Scientist: A tyrosine flanked by charged side chains sits in the site on our target, a HEPN domain-containing protein from Bacillota.

The target sequence is: MSDIQLKHDLARAKMEKAREAWEEALWCFKGEKYPATVNRLYYSMYRACLAVLTFESKIPVKHTAVIGHVNKKYVKQGLLPTELGRFLHRLQTARVEGDYKGKEFTREEVEELIAYGETALTVIENLVNKVIFQYKELNGSSELD

The starting 80-residue minibinder is: PSHRLQQAIVDWEALRDDARSAQKLLDDHLARVAASGDTSPEALAQADQHYKIVLAEFRYMLGNFQDASAKLEREIRREQ

Folding the sequences together gives this model.
Amino acid sequence: MSDIQLKHDLARAKMEKAREAWEEALWCFKGEKYPATVNRLYYSMYRACLAVLTFESKIPVKHTAVIGHVNKKYVKQGLLPTELGRFLHRLQTARVEGDYKGKEFTREEVEELIAYGETALTVIENLVNKVIFQYKELNGSSELD
Amino acid sequence: PSHRLQQAIVDWEALRDDARSAQKLLDDHLARVAASGDTSPEALAQADQHYKIVLAEFRYMLGNFQDASAKLEREIRREQ
């Protein structure tokens, strides 16, 4: 197994964990556990963002900086939709508000976050595939593909 | 428990799970190397390089879990 194939497998494993957390968020939402829903959705996006970063030599040391790093490197550079960037920012803010300010979430607030969650995972997974392809092109001429 | 403590617990659980997943990948790699039987210098060098890649993943996830554990301890003390 080549180093590229190993990193492929790592990125796919992170996307699998992201989708598991997404399903956990849906279960929490059905149970009307809104802070837990926001938390599970945050970790879904965090893990999906980690999958994007699998091929980078340097990633943020703290997990709380991963989403912001993806926004800066991909959304701000036009590689991910601005709508996704707004979603990720809103989700990160919602998590902080729940953690430190004791915000009680309305069902409607959480429902809006959930409504974009499946689309967000699809868009991020498409970027993961693009990053994998680009990494192979840059390194594949030396590895003979 | 307070919102802060509840969030610290859930964060701890999420990062523990990521560390466990990374540990499983490392264990699986070591098991594959042990079962391989290929002792050529090229195979051993590749196994070593792959070990370093998977170990780095585990160290990253473990570090996040250790930070979450320290935060959880602080939040427990605040409730006291």

Colleague: That is the target's Tyr43, which faces the binder's first helix. Every structure and binding outcome here is computed rather than measured.

Scientist: If built, would a design with valine 54 to arginine, in the second helix, beat the start?

Colleague: Probably not; it is predicted to fall far short. Both side chains rest against the target's Leu6, so a charge presumably suits this nonpolar spot poorly.

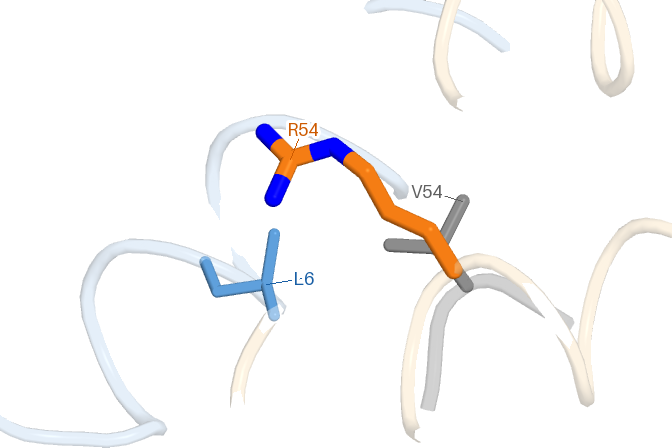
Valine 54 to arginine beside target Leu6, with the old side chain gray, the new one orange and the target blue. These views use one predicted model apiece and draw its polar contacts as dashes; the text counts only contacts that most of the models share.

Scientist: Which way does leucine 25 to lysine, in the first helix, push binding?

Colleague: Sharply downward, in the prediction. Leu25 only grazes the target's Leu10, and the variant has no reliable placement, so contacts don't explain the drop.

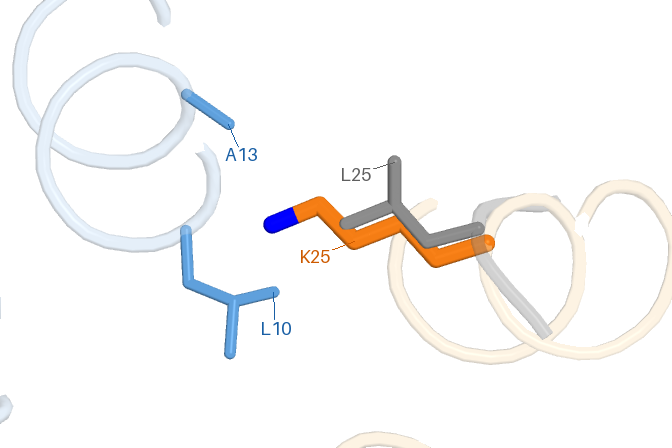
Leucine 25 to lysine, overlaid on the earlier pose, near target Leu10 and Ala13.

Scientist: True or false: glutamine 7 to glutamate, in the first helix, costs binding.

Colleague: True, predicted binding falls. Gln7 lies against the target's Asp99. Glutamate keeps that contact but brings two negative charges together, and they probably repel.

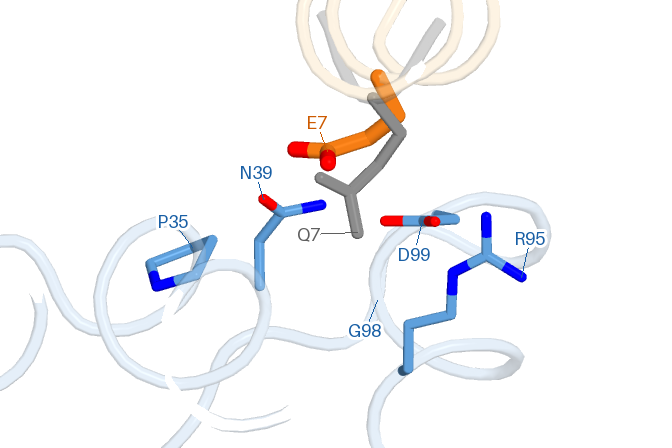
Glutamine 7 to glutamate near target Arg95 and Asp99.

Scientist: Is the binder stronger with glutamine 7 to leucine, serine 21 to glutamine, isoleucine 53 to arginine and asparagine 64 to histidine?

Colleague: No, it is modelled as much weaker. The pose shifts: Leu7 leaves the target's Asp99 for Pro35 and Ala36, and Arg53 abandons the target's Asp3 and Leu6. Gln21 still bonds to target Lys17. His64 gains a hydrogen bond to target Tyr43, while binder Asp11 loses its own. No single replacement can be blamed.

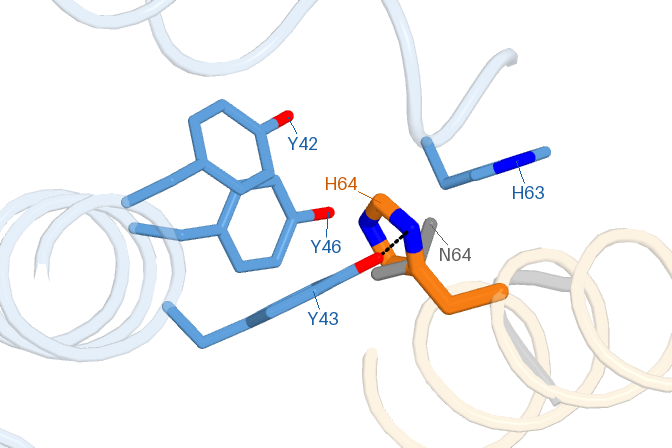
Asparagine 64 to histidine, with the old binder overlaid on the new pose, near target Tyr42, Tyr43, Tyr46 and His63.

Scientist: Does combining arginine 4 to tyrosine, aspartate 11 to lysine, aspartate 18 to serine and asparagine 64 to tyrosine outperform the start?

Colleague: No, it is expected to underperform badly, and its pose is uncertain. In the first helix, Asp11 and Asp18 form salt bridges with the target's Arg95 and Arg47, respectively. Removing both acids plausibly contributes.

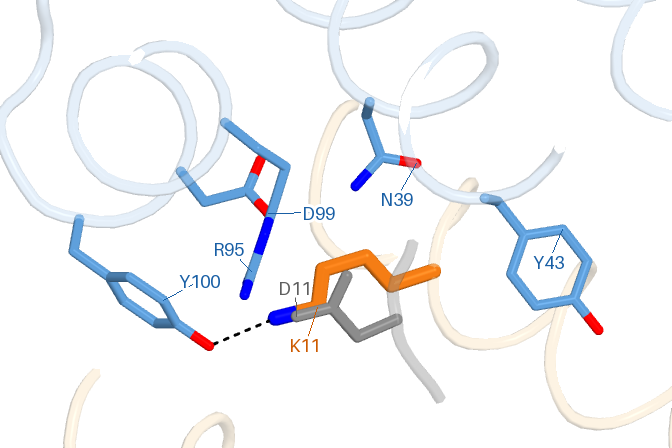
Aspartate 11 to lysine near target Asn39, Tyr43 and Arg95.

Scientist: Would arginine 4 to glutamate, glutamine 7 to methionine, aspartate 11 to valine and tyrosine 60 to isoleucine together beat the incumbent?

Colleague: Probably not; computed binding is far lower, with no dependable pose. Valine cannot reproduce Asp11's hydrogen bonds to target Asn39 and Tyr43. Isoleucine lacks the hydroxyl that lets Tyr60, in the second helix, bond to the backbone of target Pro60.

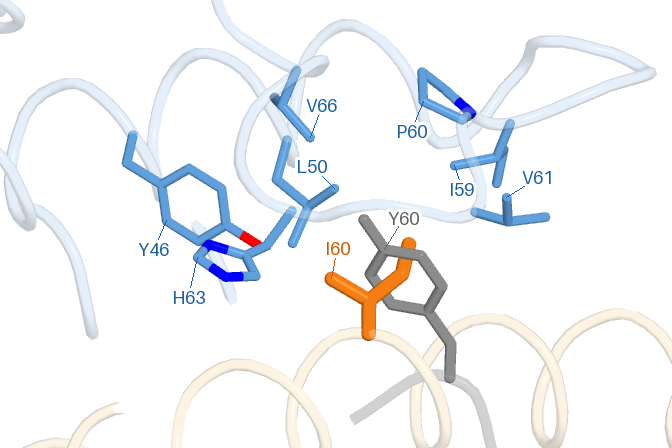
Tyrosine 60 to isoleucine near target Leu50, Ile59, Pro60 and Val61.

Scientist: Where does asparagine 64 to aspartate, in the second helix, push binding?

Colleague: Nowhere much, by prediction, so the start remains the incumbent. Asn64 only skims the target, whereas Asp64 meets its Tyr43 and hydrogen-bonds to its Tyr46. But the pose shifts and binder Gln7 and Val10 lose contacts, perhaps cancelling the gain.

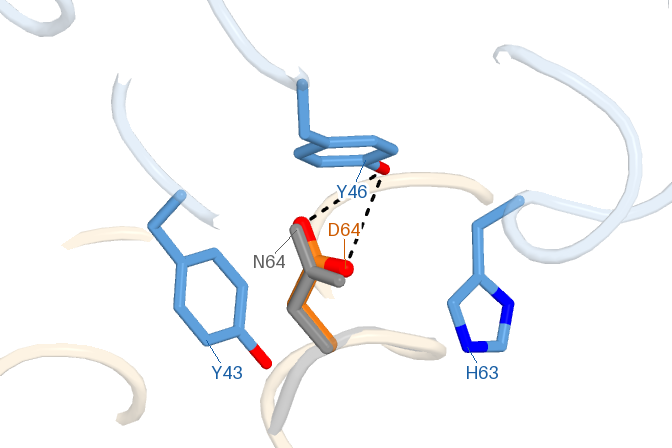
Asparagine 64 to aspartate, with the old binder overlaid on the new pose, near target Tyr43 and Tyr46.

Scientist: True or false: histidine 3 to arginine with leucine 44 to arginine costs binding.

Colleague: False; predicted binding improves, and both carry forward. In the first helix, His3 touches the target's Gly102, while Arg3 reaches its Pro35, bonds to its Lys103 backbone and forms a salt bridge with its Glu104. Position 44, in the second helix, has no lasting contact either way. Arg3 is the likelier cause, though it isn't isolated.

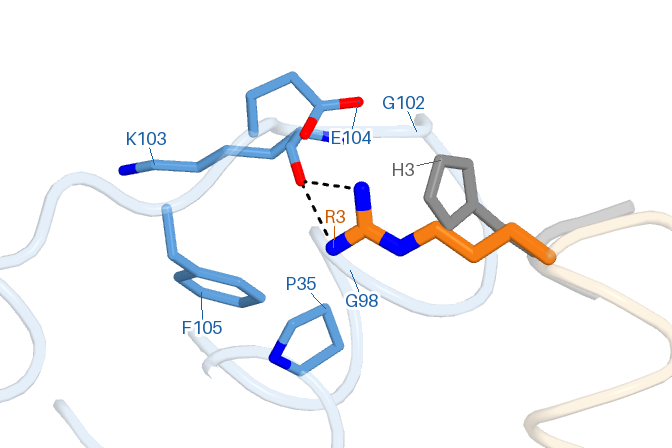
Histidine 3 to arginine near target Pro35, Lys103 and Glu104.

Scientist: Is the new incumbent stronger with arginine 3 to leucine, aspartate 11 to isoleucine, aspartate 18 to glutamate and glutamate 57 to leucine?

Colleague: No, it is computed to be far weaker, with no trustworthy placement. Nonpolar side chains replace the salt-bridge partners of target Glu104, Arg95 and Lys14, which probably leaves those charges poorly matched.

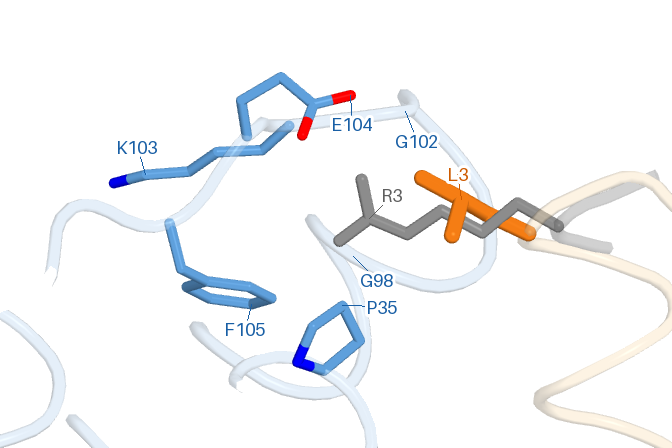
Arginine 3 to leucine, overlaid on the earlier pose, near target Pro35 and Glu104.

Scientist: Does glutamine 7 to arginine with aspartate 17 to leucine, both in the first helix, outperform the incumbent?

Colleague: No, it is predicted to underperform by a wide margin. Arg7 gains a salt bridge to target Asp99, but binder Arg3 loses its hold on target Pro35 and Lys103. Leu17 also gives up faint contacts with target Lys17 and Arg47. A new salt bridge needn't repay losses elsewhere.

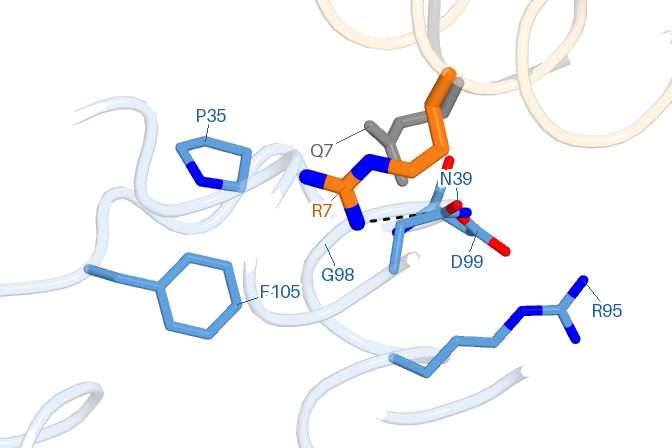
Glutamine 7 to arginine near target Gly98 and Asp99.

Scientist: If built, would leucine 15 to glycine beat the incumbent?

Colleague: Probably not; modelled binding drops steeply, and the pose is unresolved. Leu15 nestles against the target's Tyr43 and His63. Glycine removes that side chain and may also loosen the first helix.

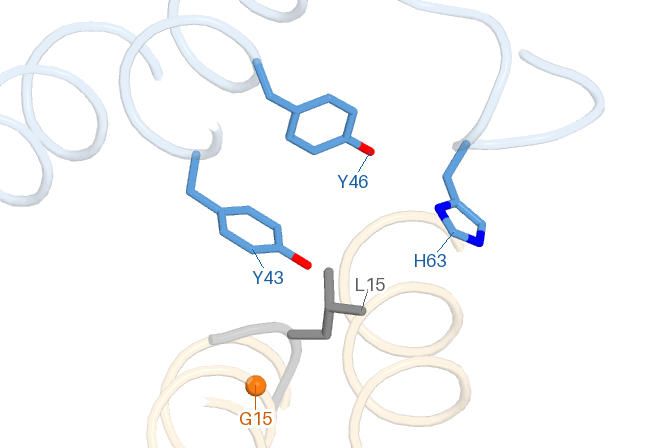
Leucine 15 to glycine near target Tyr43 and His63.

Scientist: Which way does binding go with aspartate 18 to asparagine, arginine 32 to glutamine, isoleucine 53 to valine and valine 54 to methionine?

Colleague: Far downward, by prediction, without a reliable pose. Asparagine lacks the charge that pairs Asp18 with target Arg47, and positions 53 and 54 both change shape beside target Leu6. Their effects can't be separated.

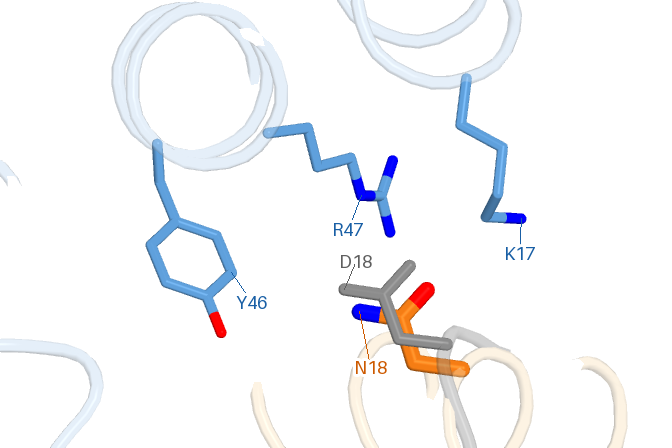
Aspartate 18 to asparagine, overlaid on the earlier pose, near target Lys17 and Arg47.

Scientist: True or false: glutamine 49 to aspartate with glutamate 57 to leucine, both in the second helix, costs binding.

Colleague: True, the expected loss is large. The placement is uncertain, but leucine cannot keep Glu57's salt bridge to target Lys14, and Asp49 might repel target Asp3.

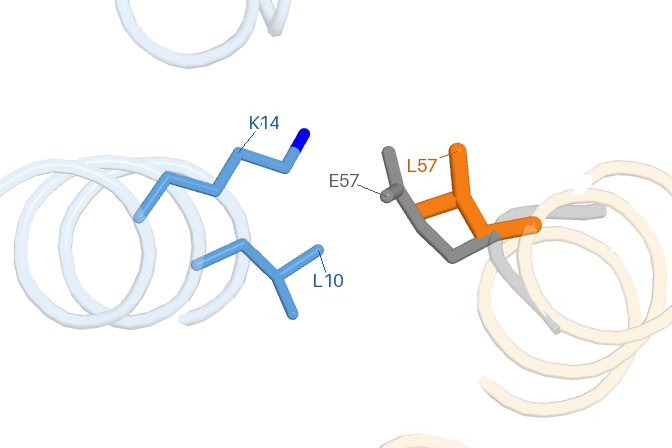
Glutamate 57 to leucine, overlaid on the earlier pose, near target Leu10 and Lys14.

Scientist: Does glutamine 49 to methionine make a stronger binder?

Colleague: No, a much weaker one is predicted. Gln49 just brushes the target's Asp3, while methionine presses against it. Covering a charge without offering a hydrogen bond may be costly, though that hardly explains so large a drop.

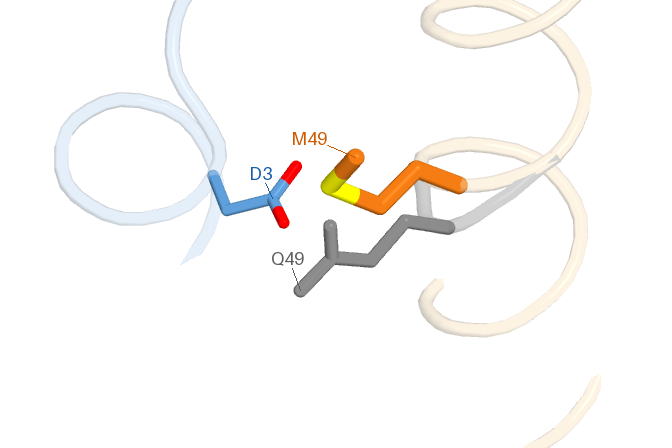
Glutamine 49 to methionine beside target Asp3.

Scientist: Does valine 10 to tryptophan, in the first helix, outperform the incumbent?

Colleague: Yes, it is predicted to, and it carries forward. Valine touches only the target's Asn39, while tryptophan also covers its Pro35 and Ala36. The broad ring probably buries nonpolar surface that valine cannot reach.

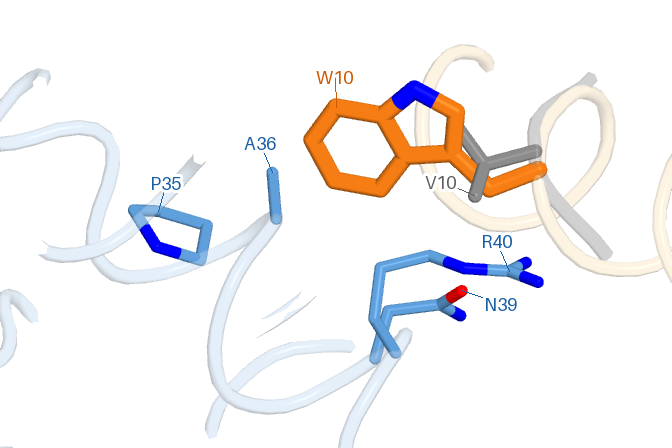
Valine 10 to tryptophan near target Pro35, Ala36 and Asn39.

Scientist: Would aspartate 11 to glutamine, arginine 32 to leucine, glutamine 46 to tyrosine and isoleucine 53 to tyrosine together beat that incumbent?

Colleague: Probably not; computed binding falls far short, and no clear pose emerges. Glutamine cannot form Asp11's salt bridge to target Arg95, and Tyr53 may crowd target Asp3 and Leu6.

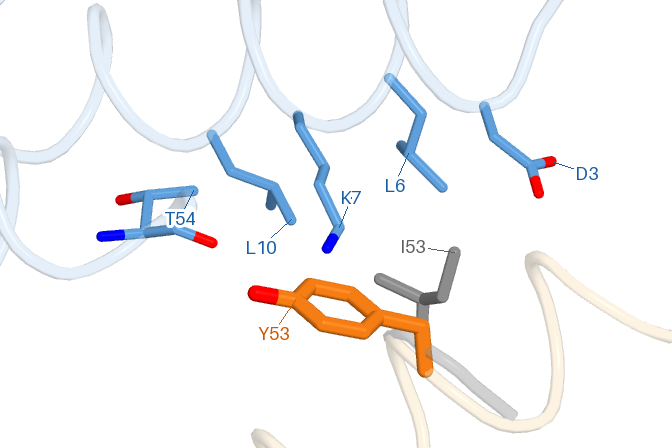
Isoleucine 53 to tyrosine, overlaid on the earlier pose, near target Asp3, Leu6 and Lys7.

Scientist: In which direction do leucine 25 to phenylalanine, valine 54 to serine, glutamate 57 to serine and asparagine 64 to leucine push binding?

Colleague: Steeply downward, as modelled. Phe25 gains packing around target Leu6 and Leu10, but Ser54 scarcely reaches that Leu6. Ser57 loses the salt bridge to target Lys14, and Leu64 loses the incumbent's hydrogen bond to target Tyr46. The losses apparently dominate.

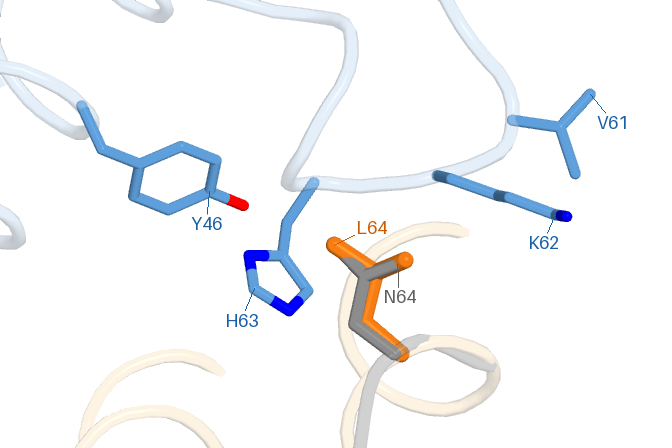
Asparagine 64 to leucine near target Tyr46, Lys62 and His63.

Scientist: True or false: combining glutamine 7 to asparagine, glutamine 49 to serine, valine 54 to leucine and methionine 61 to histidine costs binding.

Colleague: False; predicted binding rises, and all four are kept. Asn7 hydrogen-bonds to target Asp99 in place of Asn39, and Ser49 bonds to target Asp3. Leu54 spans target Leu6 and Leu10, while His61 largely gives up methionine's contact with target Leu50. The credit belongs to the combination.

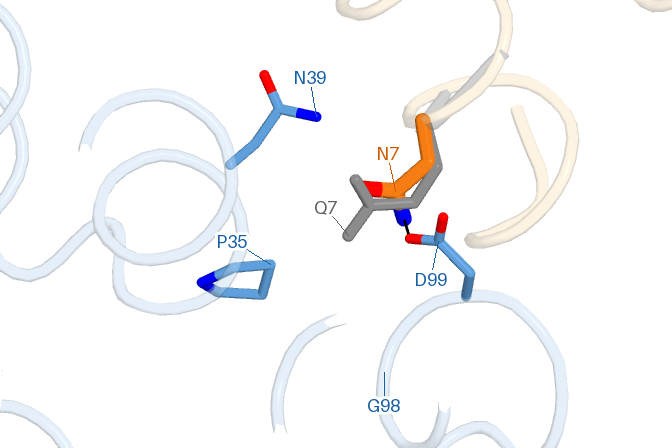
Glutamine 7 to asparagine near target Asn39 and Asp99.

Scientist: Which design is best overall?

Colleague: That one, which is predicted to bind far better than the start, with a confidently modelled interface. It carries Arg3, Asn7, Trp10, Arg44, Ser49, Leu54 and His61.

Its sequence is: PSRRLQNAIWDWEALRDDARSAQKLLDDHLARVAASGDTSPEARAQADSHYKILLAEFRYHLGNFQDASAKLEREIRREQ

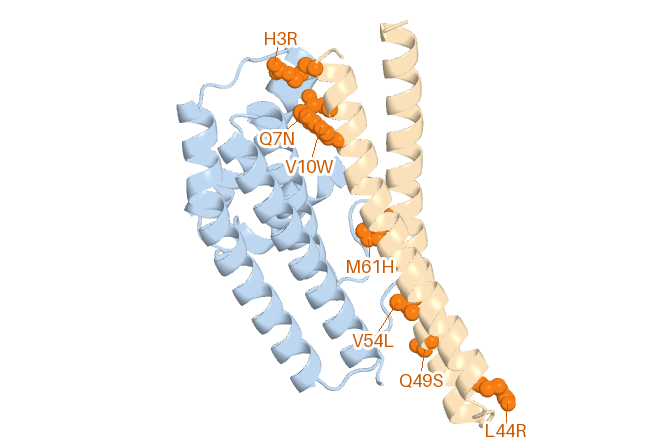
The final complex, with the target pale blue, the binder pale orange and side chains that differ from the start as orange spheres.

Scientist: So what does this target want from a binder?

Colleague: On the first helix, the predictions favor a broad aromatic at 10 over target Pro35 and Ala36, and leucine at 15 against target Tyr43 and His63. With evidence only from combined replacements, they also favor arginine at 3 for target Glu104, aspartate at 11 for target Arg95, and aspartate at 18 for target Lys17 and Arg47. Position 7 seems to suit a neutral amide beside target Asp99.

On the second helix, they lean toward a small polar residue at 49, aliphatic side chains at 53 and 54 around target Leu6, glutamate at 57 for target Lys14, and tyrosine at 60 against target Leu50, Ile59 and Val61.

They disfavor glutamate at 7, glycine at 15, lysine at 25, methionine at 49 and arginine at 54, along with combinations that strip away the acids facing the target's positive charges.